Nanobody variants against holo-[acyl-carrier-protein] synthase

The target is holo-[acyl-carrier-protein] synthase from the Bacteroidota/Chlorobiota group.

Target sequence: MIKGIGVDNVDVRRIARTLQQYGERFEQKIFTPEEIVYCRWSPERTAERYAARFAAKEAFAKAIGTGVRLGFRWREVSVGKEKTGRPILYLSGGMAERYGHLRSHISLSHTDDMAIAMIVLEEEL

Starting nanobody, numbered sequentially along the chain: EVQLVESGGGLVQPGGSLRLSCAASGYTDIFEYMGWYRQAPGKGREFVAAIYIVKPPEYADSVKGRFTISRDNSKNTVYLQMNSLRAEDTAVYYCAAKDGPYDPPRYWGQGTQVTVSS

Structure prediction before any mutation:
């Protein structure tokens, strides 16, 4: 049973400007250490990699329908990769306690200017 | 202890301008969201404008094109530039902040009065 679907897009240029304006404060607020290492690995792709991960976290927040009583925590939702290079979601902390029982599916795409993420959450039988 | 303090309210003639400021203290991180709400006498509190870390600013339809929200890159300080003020903009203006994008505002200021009158 599908429990939720979320989609979001993020302007890569806005991410680039945010990185310029806030630097490490932005990175450490939104992204896990593992995500920061990955995104910074290729300087020319840093903004697009952050944009994709930001879009994924936003899409996850939409998919769970962040109710009045359920807070979203940026760093408790992390985008990683399988050995094949496929993106996957990792949950930790309160996000894992509340939503870790759901099977998540994630797809990422981008152009030069925009990153998009889609997330589908399922409750398994 | 997190505190939000609004300033810049006052009396202004129709068509005039005011700039509101909201300064946060007791919080070292960046708020995900800072915004302005207003409440006229006998009415509920209504959304005016919001600024995010990444997403573009949002405005209530009633203020689009007249109000501009901005923030200080070095501090948790937000500004509301209010132009072409009208009598219906008369209200107490409240600053609000939150840490999550879809949570309700967690922190509120005490409010600053804006009065638009001839």
């Amino acid at each position: 049973m599908i429990k939720g679907i979320g989609v979001d897009n993020v302007d890569v240029r806005r991410i680039a400007r945010t990185l310029q304006q806030y630097g490490e404060r932005f990175e450490q607020k939104i992204f896990t250490p593992e995500e920061i290492v990955y995104c910074r690995w290729s300087p020319e792709r840093t903004a697009e990699r952050y944009a994709a991960r930001f879009a994924a976290k936003e899409a996850f927040a939409k998919a769970i329908g962040t109710g009045v009583r359920l807070g979203f925590r940026w760093r408790e939702v992390s985008v990683g990769k399988e050995k094949t290079g496929r993106p996957i979601l990792y949950l930790s902390g309160g996000m894992a306690e509340r939503y870790g029982h759901l099977r998540s599916h994630i797809s990422l795409s981008h152009t030069d200017d925009m990153a998009i993420a889609m997330i589908v959450l399922e409750e398994e039988l | 202890e997190v505190q939000l303090v609004e300033s810049g309210g006052g009396l202004v003639q129709p068509g005039g301008s005011l700039r509101l400021s909201c300064a946060a203290s007791g919080y070292t991180d960046i708020f995900e969201y800072m915004g302005w709400y207003r409440q006229a006498p006998g009415k509920g509190r209504e959304f005016v404008a919001a600024i995010y870390i990444v997403k573009p600013p949002e405005y209530a339809d009633s203020v689009k094109g007249r109000f501009t929200i901005s923030r200080d890159n070095s501090k948790n300080t937000v500004y509301l530039q209010m132009n072409s003020l009208r009598a219906e903009d008369t209200a107490v203006y409240y600053c609000a902040a939150k840490d999550g994008p879809y949570d309700p505002p967690r922190y509120w200021g005490q409010g600053t009065q804006v009065t638009v009158s001839s």

All structures and binding outcomes here are computer predictions, not measurements.

The first variant makes three substitutions in the binder: I to L at position 30 in CDR1, and P to W at 101 and P to F at 104 in CDR3. The starting design, which serves as the parent, has no reliable pose on the target, so the old residues have no known contacts. With these substitutions, binding would probably be compromised. The variant cannot be placed reliably either, leaving no contacts to explain the decline. The parent stays.

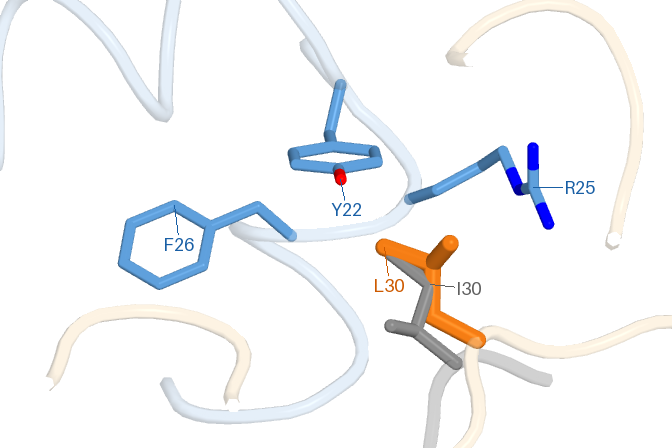
I to L at binder position 30 near target Y22, R25 and F26, with the old side chain in gray, the new one in orange and target residues in blue. Throughout, dashed lines are the polar contacts of just the one model drawn; the text counts only contacts that most of the models share.

The next variant changes I to Y at position 53 and P to R at 56, both in CDR2, and D to E at 103 in CDR3. Again the parent offers no dependable contacts for comparison. The predicted verdict is destabilizing for binding. The pose remains uncertain, no single substitution can be blamed, and all three are dropped.

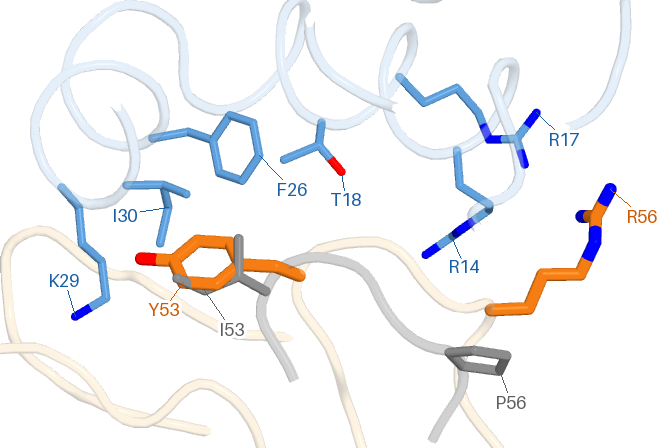
I to Y at position 53 and P to R at 56, with target R14, R17, T18, F26, K29 and I30.

Next is Y to E at position 33 in CDR1, where the tyrosine likewise has no established target partner. Predicted binding moves sharply upward. The binder now has a defined pose, yet E33 makes no lasting contact with the target, so its contacts do not explain the gain. Replacing an aromatic ring with a carboxylate may act indirectly, through the arrangement of nearby loops or the binder's charge. This variant becomes the parent.

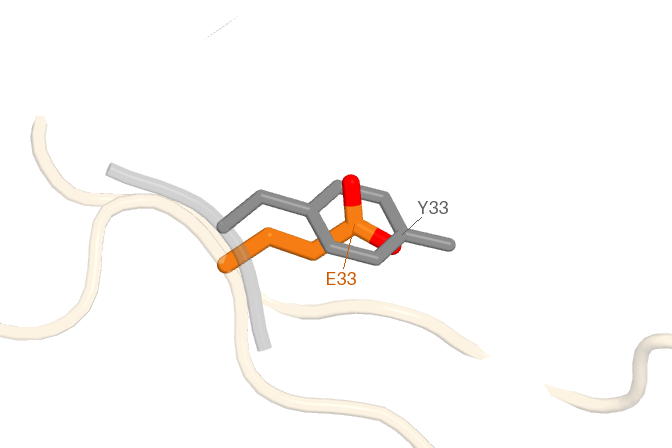
Y to E at position 33, with no target residue near enough to draw.

Y to I at position 102 alters a CDR3 tyrosine that hydrogen bonds to target E58 and rests against target A61, R69 and F72. Binding would probably be weakened. I102 touches target A61 and I64 but has no hydroxyl for E58. Elsewhere, binder E32 loses its hydrogen bond to target W74 and ends up near the like charge of E58, while binder D103 loses its salt bridge to target R73. New contacts, including a backbone hydrogen bond from binder D99 to W74, apparently do not compensate. The site seems to need the reach and polar tip of tyrosine, and the parent is retained.

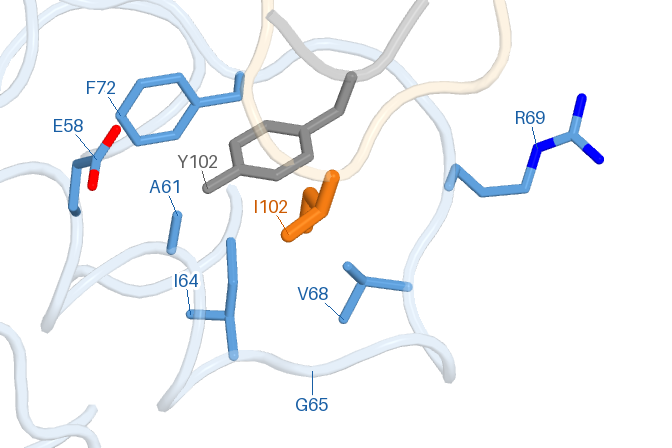
Y to I at position 102, among target E58, A61, I64, R69 and F72.

D to W at position 103 replaces the CDR3 aspartate that forms a salt bridge with target R73. The prediction is strongly destabilizing for binding. The model no longer settles on a pose. The salt bridge is gone, but the bulk of the indole ring may matter more, since it could be hard to fit beside this stretch of the target. The substitution is discarded.

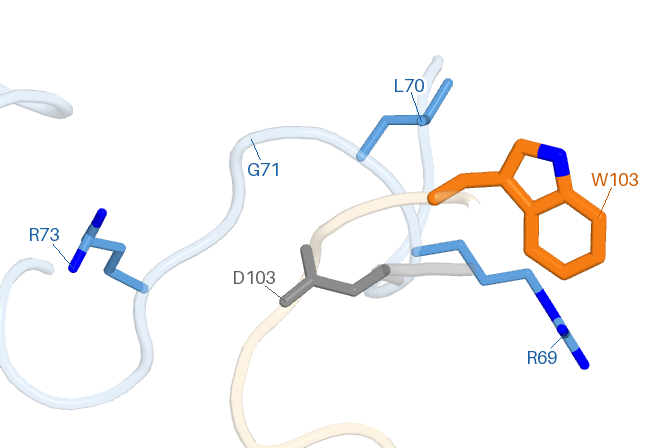
D to W at position 103, beside target R69, L70, G71 and R73.

Another variant combines I to T at position 30, V to I at 54 and P to Y at 56. In the parent, binder I30 lies against target Y22 and R25 and makes a backbone hydrogen bond to target K29. Binder V54 nestles among target I15, F26 and F54, with a backbone hydrogen bond to target R14, and binder P56 leans on that same arginine. The expected direction for binding is steeply downward. No dependable pose remains. Less nonpolar surface at 30 or crowding at 54 or 56 could be responsible, but the effects cannot be separated. None is carried forward.

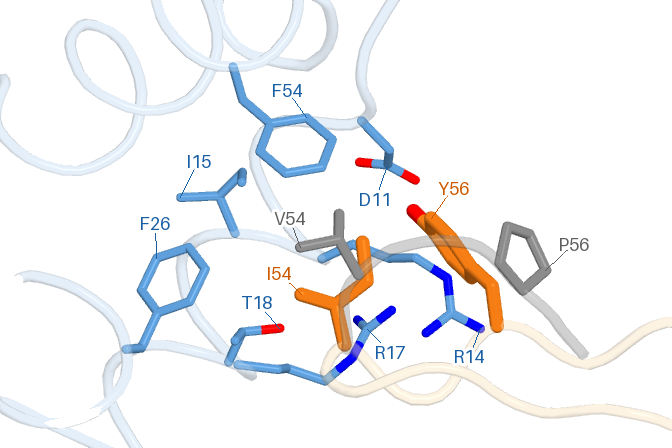
V to I at position 54 and P to Y at 56, with the variant overlaid on the parent's pose near target R14, I15, T18, F26 and F54.

I to L at position 53 changes a CDR2 residue that sits against target F26 and K29 and has a backbone hydrogen bond to target T18. Binding would probably be about the same. L53 keeps the hydrogen bond and the K29 contact while trading F26 for target Y22, and binder I30 picks up contact with K29. The two isomers appear to cover this patch about equally well. The parent stays as it is.

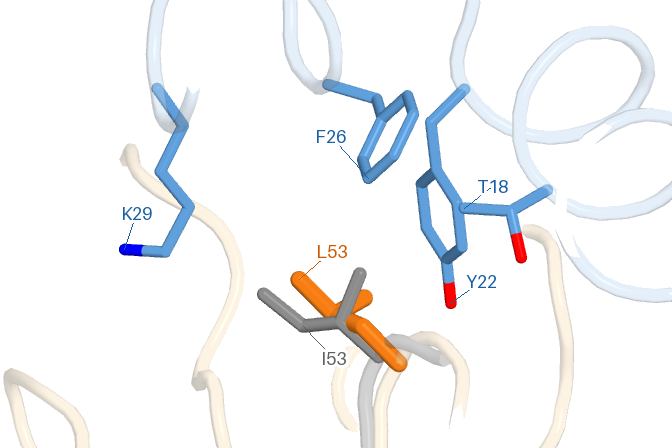
I to L at position 53, with target T18, Y22, F26 and K29.

Y to K at position 102 returns to the tyrosine that bonds to target E58 and lies on target A61, R69 and F72. The computed verdict is unfavorable for binding. Lysine could in principle pair with E58, but the variant has no trustworthy pose. A flexible, charged chain is probably a poor stand-in for a flat ring that both covers surface and holds a hydroxyl in place. The tyrosine is kept.

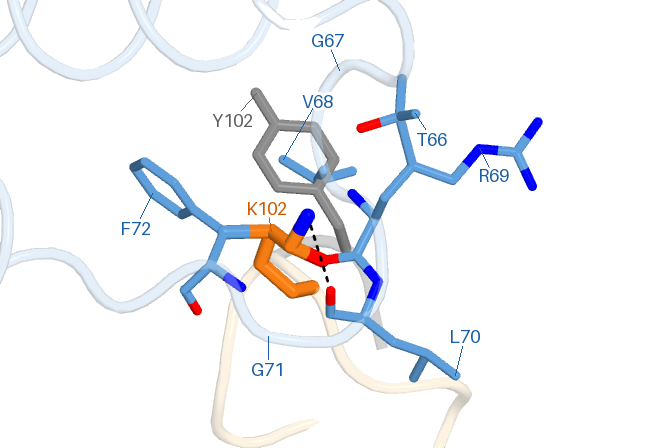
Y to K at position 102, with target residues T66 through F72.

I to E at position 30 replaces the binder isoleucine that contacts target Y22 and R25 and bonds through its backbone to target K29. Predicted binding goes down. E30 keeps the backbone bond but loses the packing, and forms no salt bridge with R25. The salt bridge from binder D29 to K29 and the hydrogen bond from binder framework R71 to Y22 also disappear, although binder V54 and D103 each gain a contact. Despite the positive charges nearby, this spot seems to prefer nonpolar surface. The parent is unchanged.

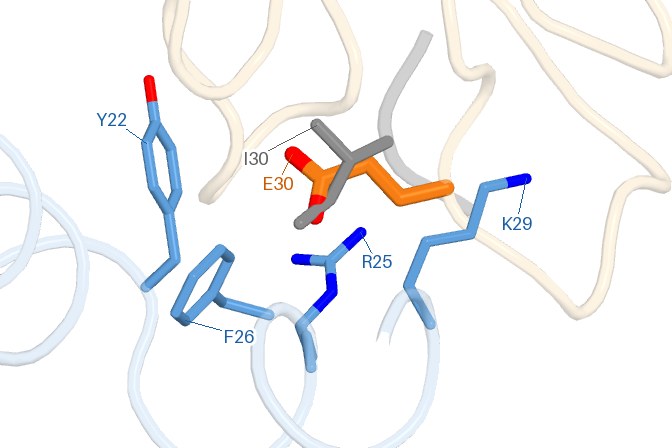
E in place of I at binder position 30, with target Y22, R25, F26 and K29.

E to D at position 32 shortens a CDR1 side chain that packs against target K29 and W74, forming a salt bridge with the first and a hydrogen bond with the second. Binding would probably be improved. D32 gives up the packing but keeps both polar interactions, and binder D103 gains a hydrogen bond to the backbone of target G71. With one methylene fewer, aspartate may hold the carboxylate in place with less flexibility to lose. This variant is the new parent.

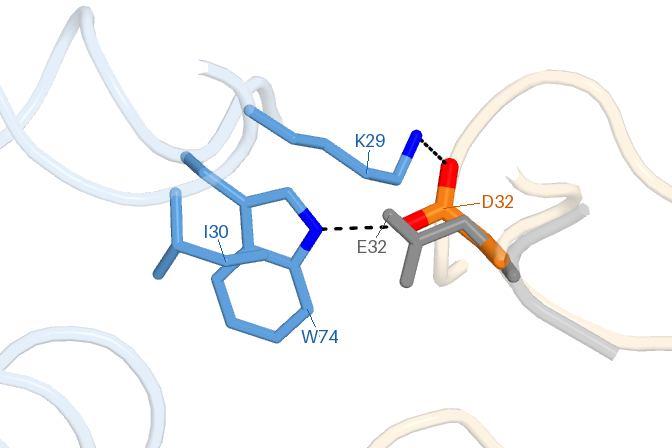
E to D at position 32, with target K29, I30 and W74.

P to G at position 101 removes a CDR3 ring that rests on target F72 and W74. The modelled effect is strongly destabilizing for binding. G101 only grazes target R69 and F72. Its neighbors suffer too: binder Y102 comes off F72, and binder D103 loses its bonds to target G71 and R73. Proline likely both supplies a nonpolar face for the aromatic rings and stiffens the loop, whereas glycine does neither. The proline stays.

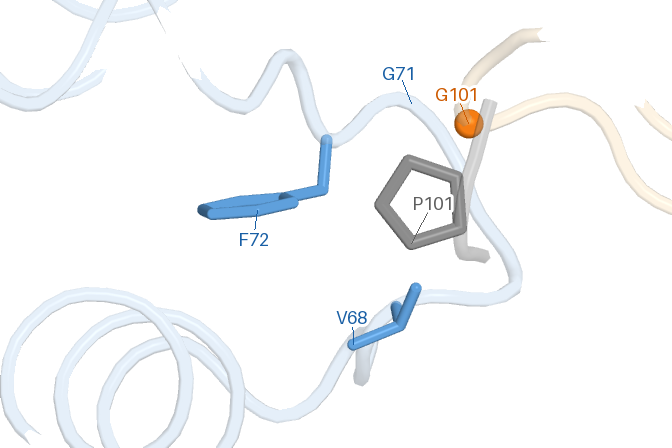
P to G at position 101, with the parent overlaid on the variant's pose near target V68, G71 and F72.

P to S at position 57 changes a CDR2 proline that just brushes target R14. Predicted binding shows essentially no movement. S57 has no persistent target contact, which suggests that the position lies at the edge of the interface and contributes little. The substitution is not adopted.

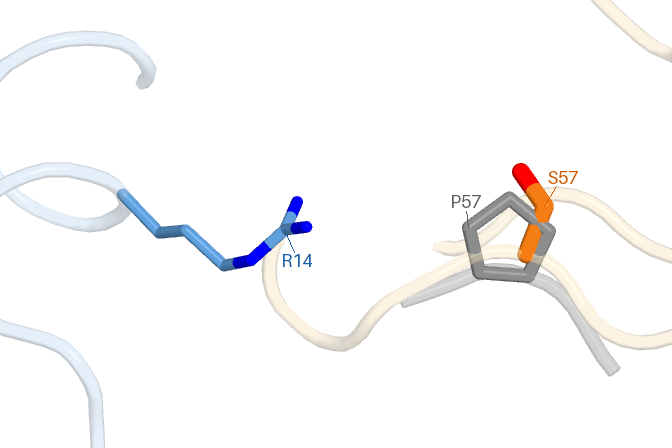
P to S at position 57, near target R14.

I to S at position 53 puts a small polar residue where isoleucine contacts target F26 and K29 and bonds through its backbone to target T18. Binding would probably be severely compromised. The variant cannot be placed with confidence. Serine has the same backbone groups and leucine is tolerated here, so the likely loss is the nonpolar bulk that covers this part of the target helices. The parent stands.

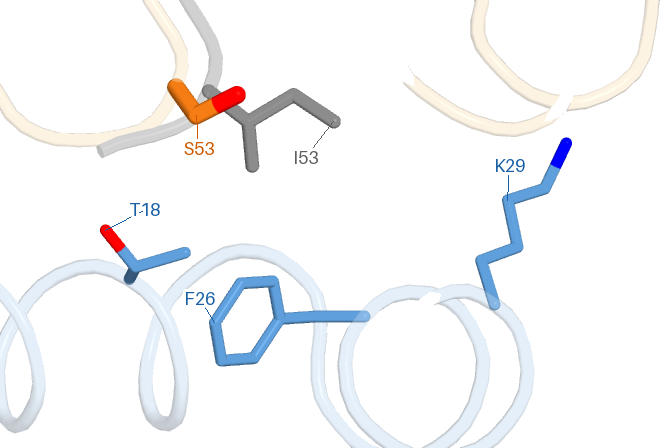
I to S at position 53, with target T18, F26 and K29.

Y to E at position 102 again replaces the hydrogen bond partner of target E58, whose ring lies on target A61, R69 and F72. The predicted verdict is heavily destabilizing for binding. E102 holds no stable contact, and binder D103 loses target G71 and R73, while binder K55 finds a salt bridge with target D8. Glutamate lacks the ring and would probably be repelled by E58, which may be why its predicted penalty is larger than those of isoleucine and lysine. The substitution is dropped.

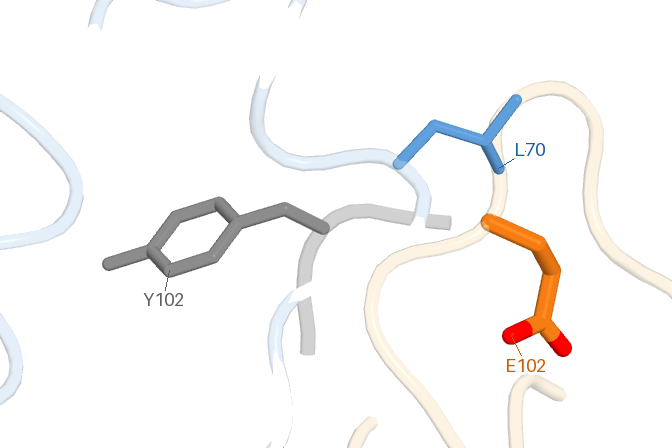
Y to E at position 102, with the parent overlaid on the variant's pose near target L70.

The next variant makes V to L at position 54, G to W at 100 and P to W at 104. Binder V54 occupies the patch formed by target I15, F26 and F54 and has a backbone bond to target R14. In CDR3, G100 only skims target R73, and P104 skims target L70. Computed binding falls steeply. No reliable pose is found. All three substitutions add bulk, so crowding is plausible, but it cannot be pinned on any one of them. The parent is kept.

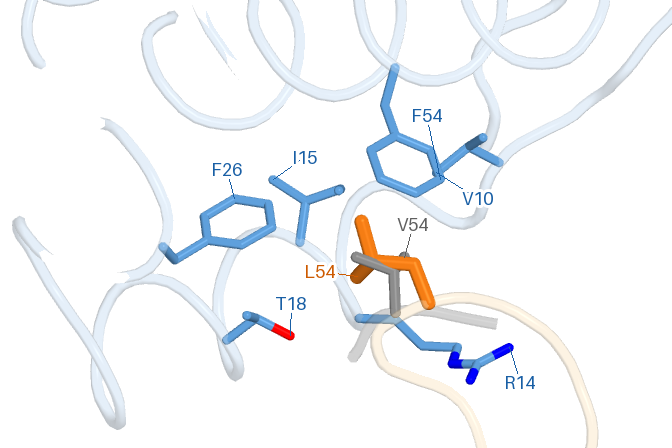
V to L at position 54, among target V10, R14, I15, T18, F26 and F54.

D to L at position 32 removes the carboxylate that pairs with target K29 and hydrogen bonds to target W74. Binding would probably be much weaker. L32 packs against target K29, I30 and W74 but can make neither polar interaction. The hydrogen bonds from binder R71 to target Y22 and from binder Y102 to target E58 are also lost, though binder Y27 gains one to K29 and binder I53 shifts its packing. Since both acidic residues fare better, the site appears to need charge more than added nonpolar contact. D32 remains.

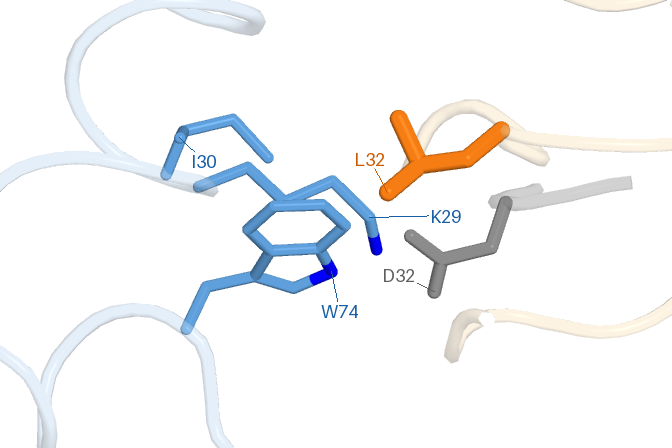
D to L at position 32, with target K29, I30 and W74.

Another variant joins I to L at position 53, K to R at 55 and D to S at 103. Binder I53 contacts target F26 and K29, with its backbone bonded to target T18. Binder K55 in CDR2 only lightly touches target R14 and E58, and binder D103 bonds to the backbone of target G71 and pairs with target R73. The predicted verdict is stabilizing for binding. L53 keeps T18 and K29 and trades F26 for target Y22, R55 forms a salt bridge with E58, and S103 makes no regular contact. The new salt bridge is a plausible contributor, as the leucine alone was neutral in an earlier parent, but no variant isolates the changes at 55 or 103. The R73 salt bridge appears dispensable in this setting. All three substitutions are kept.

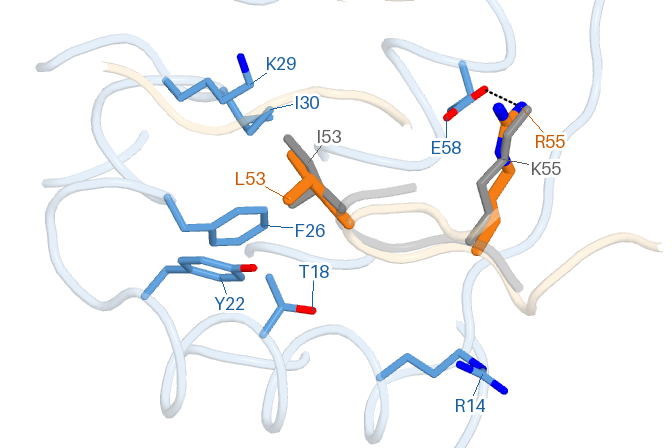
I to L at position 53 and K to R at 55, with target R14, T18, Y22, F26, K29 and E58.

This last variant is the best design overall, differing from the start by D32, E33, L53, R55 and S103. Its predicted binding is far better than that of the starting nanobody, although the modelled interface is only moderately certain.

Final sequence: EVQLVESGGGLVQPGGSLRLSCAASGYTDIFDEMGWYRQAPGKGREFVAAIYLVRPPEYADSVKGRFTISRDNSKNTVYLQMNSLRAEDTAVYYCAAKDGPYSPPRYWGQGTQVTVSS

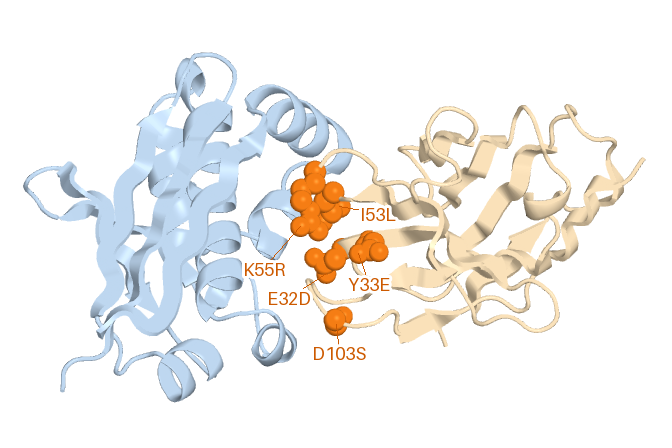
The whole final complex, with the target in pale blue, the binder in pale orange and the side chains that differ from the start as orange spheres.

The predictions favor a binder that combines snug nonpolar contacts with a few well-placed charges. On the target helices, they favor isoleucine at binder position 30 against Y22 and R25, and leucine or isoleucine at 53 beside K29. Binder V54 sits among target I15, F26 and F54, with P56 against target R14. Larger residues at 54 and 56 appear only in combinations, all predicted to be worse. In CDR3, the predictions favor proline at 101 on target F72 and W74, and tyrosine at 102 to cover target A61 and F72 while bonding to E58.

Among the polar contacts, target K29 pairs with binder D29 and D32, and position 32 does best with a short acid that also reaches target W74. Target E58 takes a salt bridge from binder R55 in the best design, and framework R71 and N73 hydrogen bond to target Y22 and Q21. Glutamate is strongly favored over tyrosine at binder position 33 despite having no stable contact, while 57 accepts serine and 103 can do without its charge. The predictions argue against glutamate at 30, leucine at 32, serine at 53, glycine at 101, tryptophan at 103 and every tested replacement of Y102, especially an acid facing target E58.